# Reading a nanobody interface, edit by edit

Target, a polysaccharide biosynthesis domain-containing protein: MDPKFLKLTKLDEKIYSTFRETFKELDIKLLKPDDLKSDEAKETWRPFCNQFEGLIEDFNYGTLLRLDCEKDYTEENTIFATRVQFFAVEIARNREGYNNTVFMSKSSKS

Starting nanobody: QVQLVESGGGLVQAGGSLRLSCAASGSIASYHQMGWYRQAPGKQRELVAAIVRDGYTGYADSVKGRFTLSRDNAKNTVYLQMNSLKPEDTAVYYCNVGGIRSYWGQGTQVTVSS

Predicted structure:
Amino acid sequence: MDPKFLKLTKLDEKIYSTFRETFKELDIKLLKPDDLKSDEAKETWRPFCNQFEGLIEDFNYGTLLRLDCEKDYTEENTIFATRVQFFAVEIARNREGYNNTVFMSKSSKS
Amino acid sequence: QVQLVESGGGLVQAGGSLRLSCAASGSIASYHQMGWYRQAPGKQRELVAAIVRDGYTGYADSVKGRFTLSRDNAKNTVYLQMNSLKPEDTAVYYCNVGGIRSYWGQGTQVTVSS
């Protein structure tokens, strides 16, 4: 349905509020690889993700995440992230209206 | 709930090939991601290859060009074709489906001897 109402986890509210408190100005419309993978980024992401150990299944296991939220998965638009990073970014993208374009495109294809 | 059963592991010489299979007890088409992870003793479990719901396949850099992931939704099965195997590919390989919940198979051992 509308991405703003889509639940991804049992803890979406906690993930989102904590995410934006921690990453107040992170541009989630277009992520740069360094936003996730630089030493500086990891120092912030590690304690953020570790809060969810035991709360989110497989919280630190890798998954695929799109860099540009307006494009599909492609080799150029995909990065490995942890599950908690994936949820944080995608919940925020849904809540802040950045996944509406992908949502509309997938709906028209069905 | 989904049950996953891996098969196809074994012992192989470097340069050889193996094909892993993961059969799911239910539909896999709706999950965000399904794929293969591996874990060597004393190391973290790492993503090897994954297929997203829309069909894109992504690979770890260490296996690009050597491993190929495919999916058969009618059989609820994913496959990992592993070519040009190296000793560093030795690990237990796990199948996973990722969604709101995460489901894992029991693992299948792959051992690559030099």

The site combines target helix residues Arg83, Phe86 and Phe87, strand residues Gly62 to Leu64, Thr78 and Phe80, and loops carrying Glu57, Asp58, Tyr61 and Asp72 to Glu75. The nanobody meets it with its framework and all three CDR loops.

Every structure and outcome here is computed, not measured. Numbering runs sequentially along each chain, without an antibody scheme. Each candidate is compared with the template, the best design so far.

## 1. R53K+Y56S

Problem: What do R53K+Y56S, both in CDR2, do to the starting nanobody?

Solution: Predicted affinity falls sharply, and no reliable binding pose emerges. Binder Arg53 only grazes target Lys106, whereas binder Tyr56 packs against target Leu64, Tyr73, Thr74, Glu75 and Thr78 and hydrogen-bonds to the Glu75 backbone. Losing the ring is a plausible cause, but the pair cannot establish it.

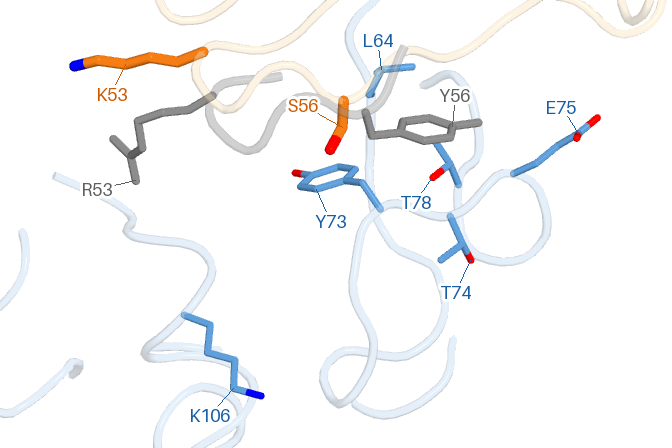
R53K+Y56S near target Leu64, Tyr73, Glu75 and Lys106, with old side chains gray, new ones orange and target residues blue. Throughout, dashed lines are the polar contacts of just the one model drawn; only those that persist from model to model count as bonds in the text.

## 2. V52L

Problem: How does V52L, adding one carbon in CDR2, fare?

Solution: The candidate is a far poorer predicted binder, with no trustworthy pose. Binder Val52 rests against target Leu64 and Tyr73. Leucine is also hydrophobic but branches farther from the backbone, so its shape may fit badly.

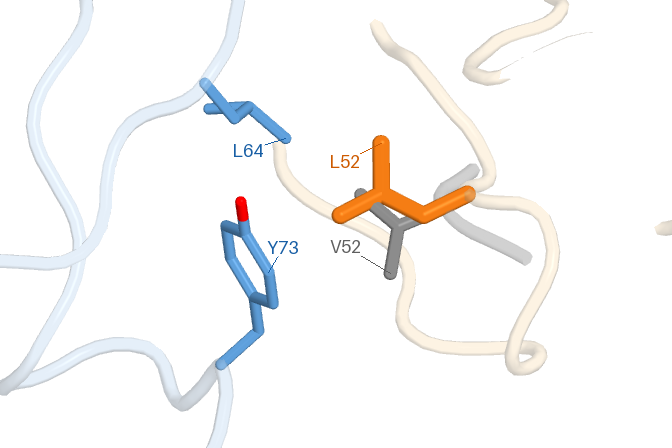
V52L beside target Leu64 and Tyr73.

## 3. Y56M

Problem: What happens with Y56M, a flexible chain in place of a ring?

Solution: Predicted affinity drops steeply, again without a dependable pose. Methionine may be unable to reproduce tyrosine's packing across target Leu64 and the Tyr73 loop. The starting nanobody remains the template.

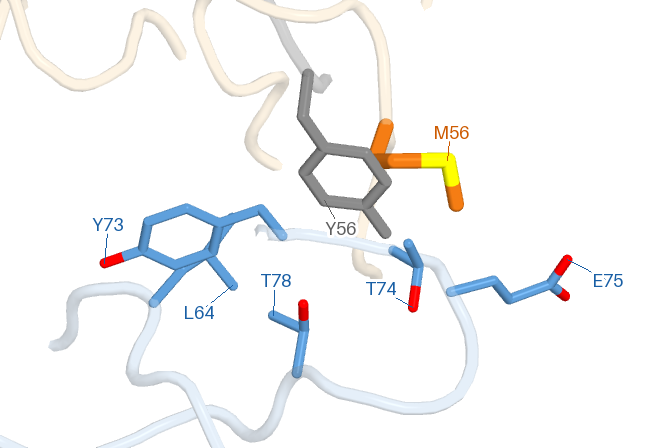
Y56M with target Leu64, Tyr73, Thr74, Glu75 and Thr78.

## 4. D54S

Problem: What follows when D54S removes a charge from CDR2?

Solution: Predicted affinity rises, and the edit is kept. Binder Asp54 has no stable target contact, and Ser54 just brushes target Asp72. The gain may come from relieving repulsion between two acidic side chains.

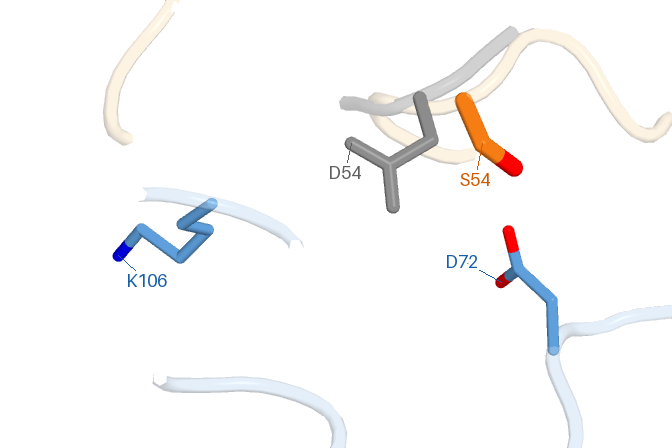
D54S near target Asp72 and Lys106.

## 5. H32F

Problem: How does H32F, exchanging rings in CDR1, compare?

Solution: Predicted affinity is essentially unchanged, so the template stays. Binder His32 hydrogen-bonds to target Tyr73 and packs against Tyr73 and Phe86. Phenylalanine keeps only the Phe86 contact, suggesting that the hydrogen bond is dispensable.

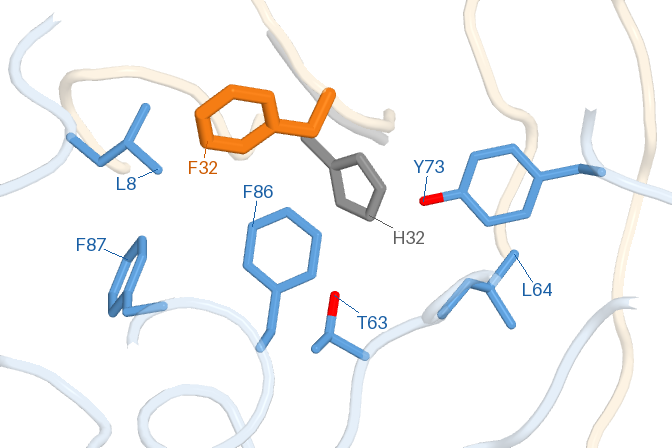
H32F among target Leu8, Tyr73, Phe86 and Phe87.

## 6. G98F

Problem: What does G98F, placing a ring in CDR3, do?

Solution: The candidate is predicted to bind more tightly and becomes the template. Binder Gly98 scarcely reaches target Arg83, while Phe98 packs against target Thr63, Arg83, Phe86 and Phe87, probably covering hydrophobic surface that glycine leaves bare.

Binder Tyr37 and Asn96 gain hydrogen bonds to target Arg83, and binder Ser54 gains one to target Asp72. Meanwhile, binder Gly99 loses its backbone bond to Arg83, and binder His32 leaves target Tyr73.

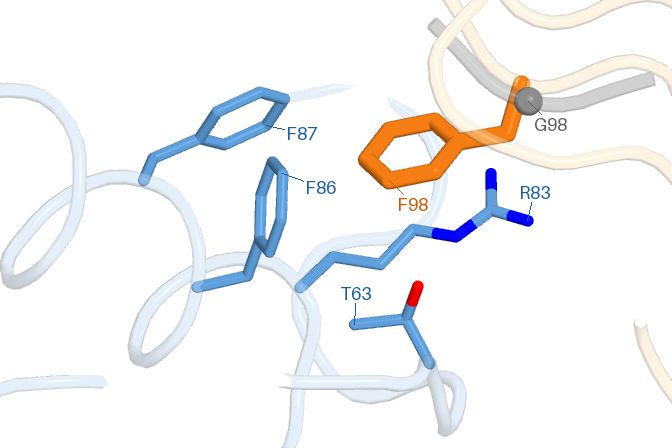
G98F with target Thr63, Arg83, Phe86 and Phe87.

## 7. V52I

Problem: Where does V52I, in CDR2, leave the design?

Solution: Predicted affinity holds level, and the edit is not kept. Binder Val52 now packs only against target Tyr73, and isoleucine adds Leu64. Binder His32 also gains contacts with both, while binder Ser54 loses its bond to target Asp72. Isoleucine shares valine's branching next to the backbone, which may explain why it is tolerated and leucine is not.

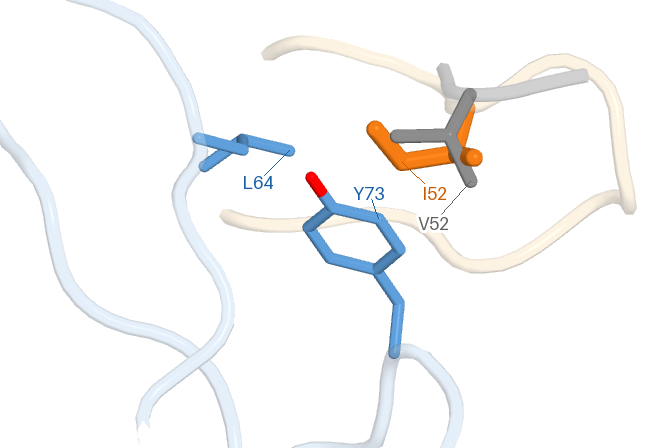
V52I beside target Leu64 and Tyr73.

## 8. S102Y

Problem: What is the effect of S102Y, enlarging a CDR3 side chain?

Solution: The candidate is predicted to bind more weakly and is set aside. Binder Ser102 hydrogen-bonds to target Asp58 and Arg83 and, through its backbone, to Glu57. Tyrosine replaces these bonds with packing against target Glu57, Arg83 and Phe87, apparently a poor trade among charged residues.

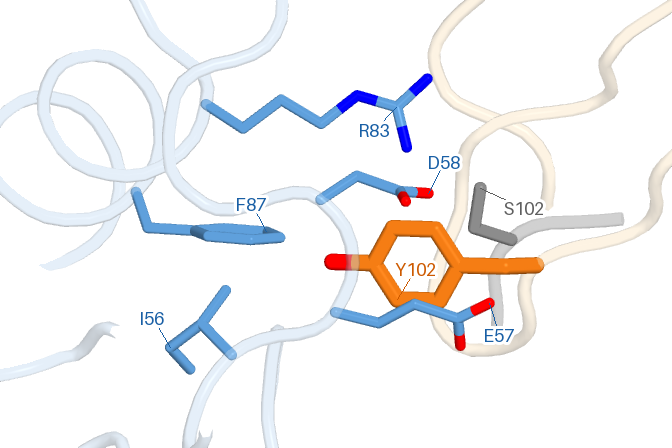
S102Y near target Glu57, Asp58, Arg83 and Phe87.

## 9. H32F+Y56F

Problem: How do H32F+Y56F, in CDR1 and CDR2, fare together?

Solution: Predicted affinity increases, and both edits enter the template. Binder position 32 gives up target Leu8 but keeps Phe86. Binder Phe56 retains all of tyrosine's packing, losing only the hydrogen bond to target Glu75. These losses do not explain the gain. H32F alone is neutral on an earlier template, but Y56F is untested alone, so the credit belongs to the pair.

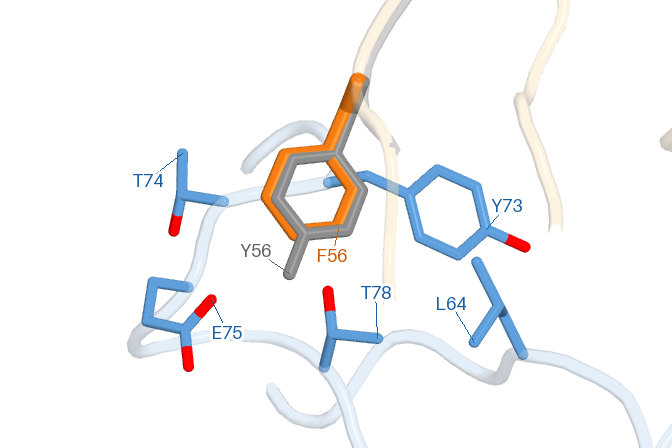
Y56F with target Leu64, Tyr73, Thr74, Glu75 and Thr78.

## 10. F56M

Problem: What does F56M do in this background?

Solution: Predicted affinity decreases, and Phe56 stays. Methionine keeps target Tyr73 and Thr74 but loses Leu64, Glu75 and Thr78. Being hydrophobic is apparently not enough here.

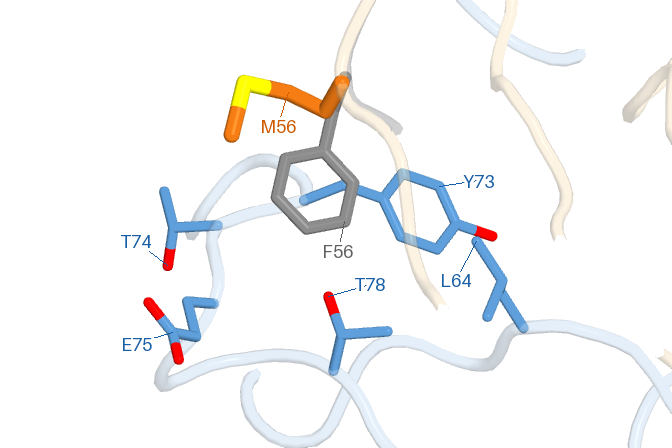
F56M with target Leu64, Tyr73, Thr74, Glu75 and Thr78.

## 11. G58V

Problem: What comes of G58V, adding a side chain in CDR2?

Solution: This is a poorer predicted binder, so glycine remains. Binder Gly58 hardly touches target Leu64, while valine packs against Leu64 and Phe80. However, binder Leu47 loses its packing with target Gly62 and Thr63, binder Gln33 shifts its packing from target Leu64 to Thr63, and binder Phe32 picks up target Met104. The added bulk may push neighbouring contacts out of place.

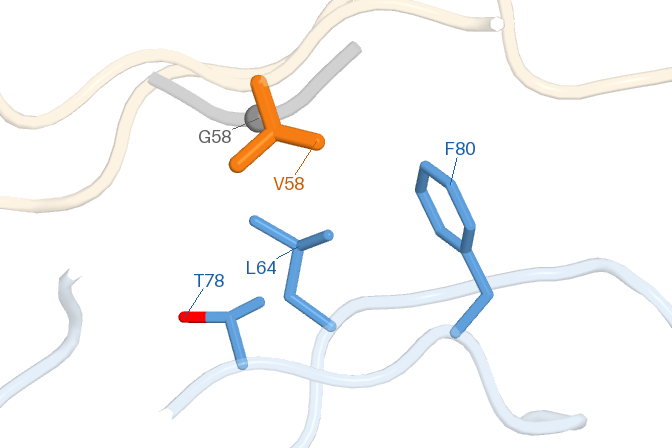
G58V near target Leu64, Thr78 and Phe80.

## 12. R101S

Problem: How does R101S, removing a CDR3 charge, compare?

Solution: Predicted affinity stays about the same, and the edit is not adopted. Binder Arg101 forms a salt bridge with target Glu57 in the starting design but only skims it in the template, as does serine. There seems little left to lose.

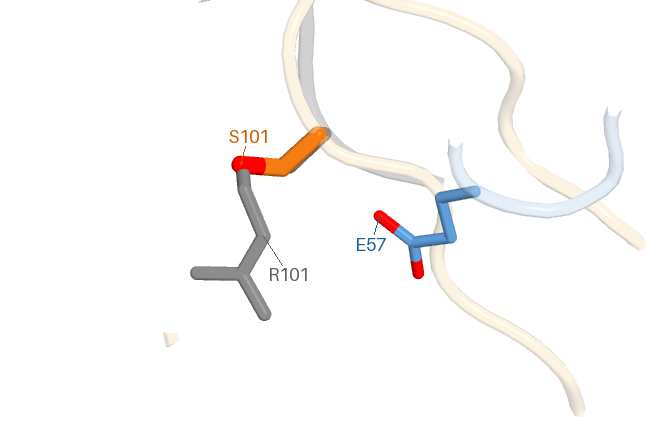
R101S near target Glu57.

## 13. F56V

Problem: What happens when F56V introduces a short, branched side chain?

Solution: The candidate is predicted to bind far more weakly and is discarded. Of the ring's target partners, valine retains only Tyr73 and Thr74. Binder Lys64 also loses its salt bridge with target Glu75, which may add to the cost.

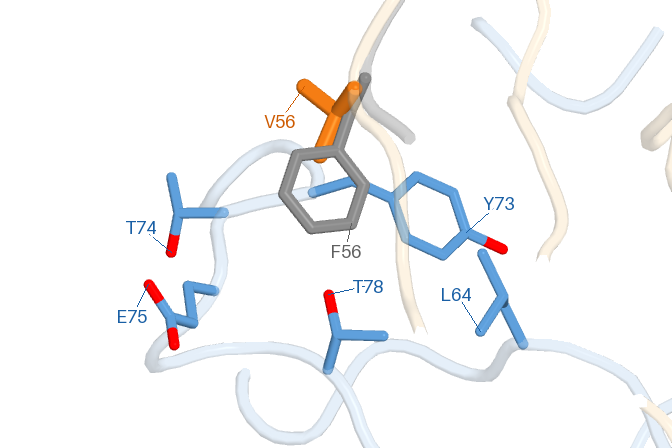
F56V with target Leu64, Tyr73, Thr74, Glu75 and Thr78.

## 14. F56Y+F98V

Problem: What do F56Y+F98V, in CDR2 and CDR3, bring?

Solution: Predicted affinity falls, and neither edit is kept. Binder Tyr56 preserves the packing and restores the hydrogen bond to target Glu75, while binder Val98 keeps target Arg83 but loses Thr63, Phe86 and Phe87. Binder Val52 gains target Leu64, but binder Gln33 and Leu47 lose contacts with target Thr63, and binder Ser102 its bond to Arg83. The contacts cast suspicion on F98V, without isolating it.

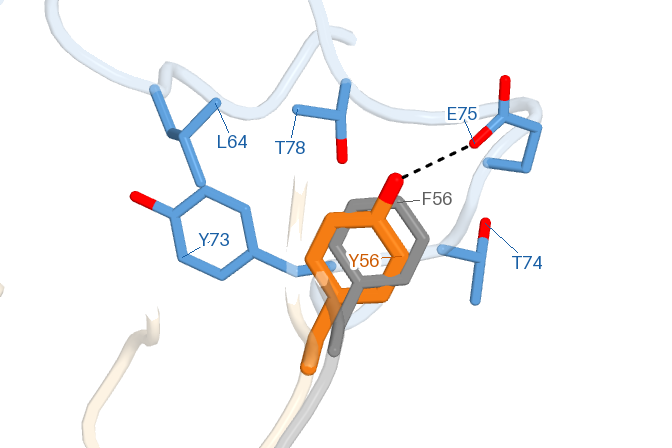
F56Y with target Leu64, Tyr73, Thr74, Glu75 and Thr78.

## 15. F56T+S102M

Problem: How does the design respond to F56T+S102M?

Solution: Predicted affinity decreases greatly, so the template stands. Binder Thr56 engages only target Tyr73, through packing and a hydrogen bond to its backbone. Binder Met102 packs against target Glu57 and Arg83, without serine's bonds to Asp58 and Arg83. Either edit, or both, could be responsible.

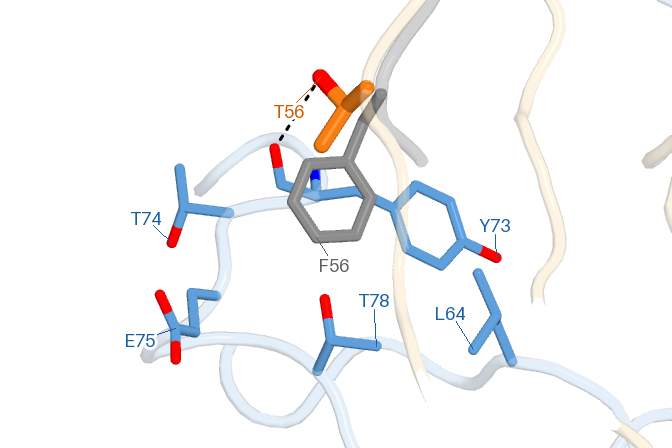
F56T with target Leu64, Tyr73, Thr74, Glu75 and Thr78.

## 16. F56P

Problem: What does F56P, constraining the CDR2 backbone, do?

Solution: Predicted affinity shows no clear change, and Phe56 is retained. Proline packs only against target Tyr73, so the contacts do not explain why it outperforms methionine and valine. Loop stiffening might compensate, but that is conjecture. Lost packing alone cannot account for the results at this position.

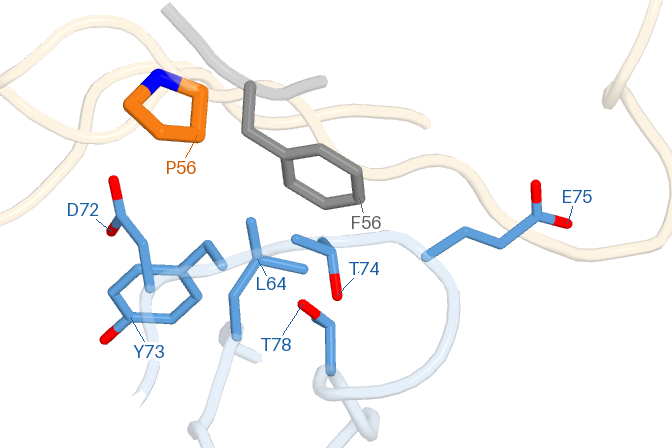
F56P with target Leu64, Asp72, Tyr73, Thr74, Glu75 and Thr78.

## 17. N96F+S102N

Problem: How do N96F+S102N, both in CDR3, turn out?

Solution: The candidate is a much poorer predicted binder and is dropped. Binder Asn102 keeps serine's hydrogen bonds and adds contacts with target Glu57. Binder Phe96 loses asparagine's bond to target Arg83 and finds no lasting partner. Binder Tyr37 also loses Arg83, and binder Leu47 loses target Gly62 and Thr63, though some packing appears elsewhere. Disruption around Arg83 is a plausible cause, but neither edit is tested alone.

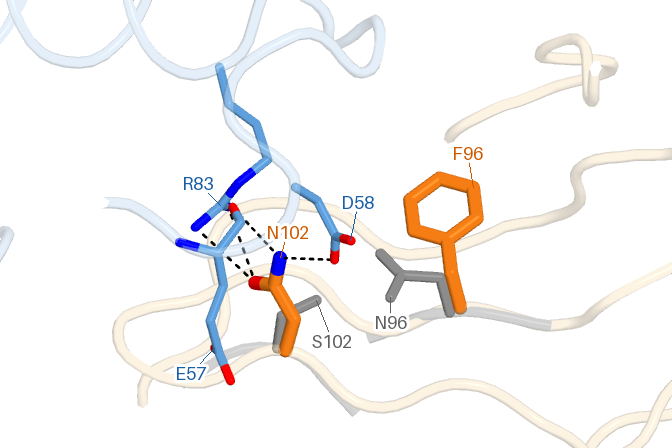
N96F+S102N near target Glu57, Asp58 and Arg83.

## The resulting design

The best design overall is candidate 9, carrying H32F+D54S+Y56F+G98F: QVQLVESGGGLVQAGGSLRLSCAASGSIASYFQMGWYRQAPGKQRELVAAIVRSGFTGYADSVKGRFTLSRDNAKNTVYLQMNSLKPEDTAVYYCNVFGIRSYWGQGTQVTVSS

It is predicted to bind far more tightly than the starting nanobody, with a confidently modelled interface.

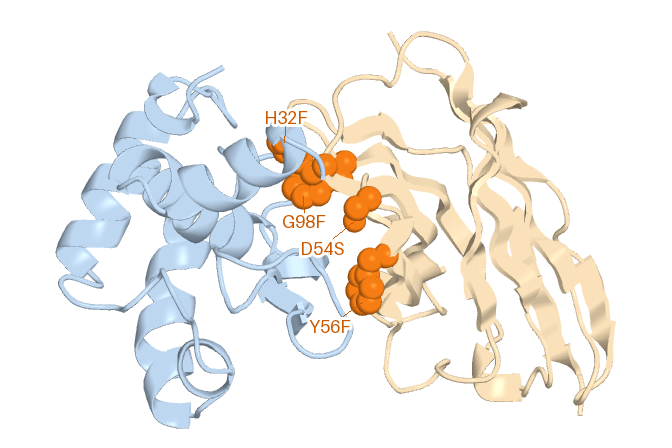
The final complex, with the target pale blue, the binder pale orange and side chains that differ from the start as orange spheres.

## What this target wants

The predictions favor two aromatic anchors: binder Phe98 against target Thr63, Arg83, Phe86 and Phe87, and binder Phe56 across target Leu64 and the Tyr73 loop. Methionine and valine are poor choices at 56, although proline is unexpectedly tolerated. Binder position 32 accepts histidine or phenylalanine beside target Phe86.

Around target Asp58 and Arg83, the favored designs keep hydrogen-bonding partners: binder Tyr37, Asn96, Ser102 and Trp104. They also retain binder Gln33 and Leu47 along the target's Thr63 strand, and the salt bridge from binder Lys64 to target Glu75, though none of these three is edited.

Elsewhere on the binder, the predictions favor valine or isoleucine over leucine at 52, neutral serine over aspartate at 54, and glycine over valine at 58. They discourage bulk that displaces neighbouring contacts or replaces hydrogen bonds around target Arg83.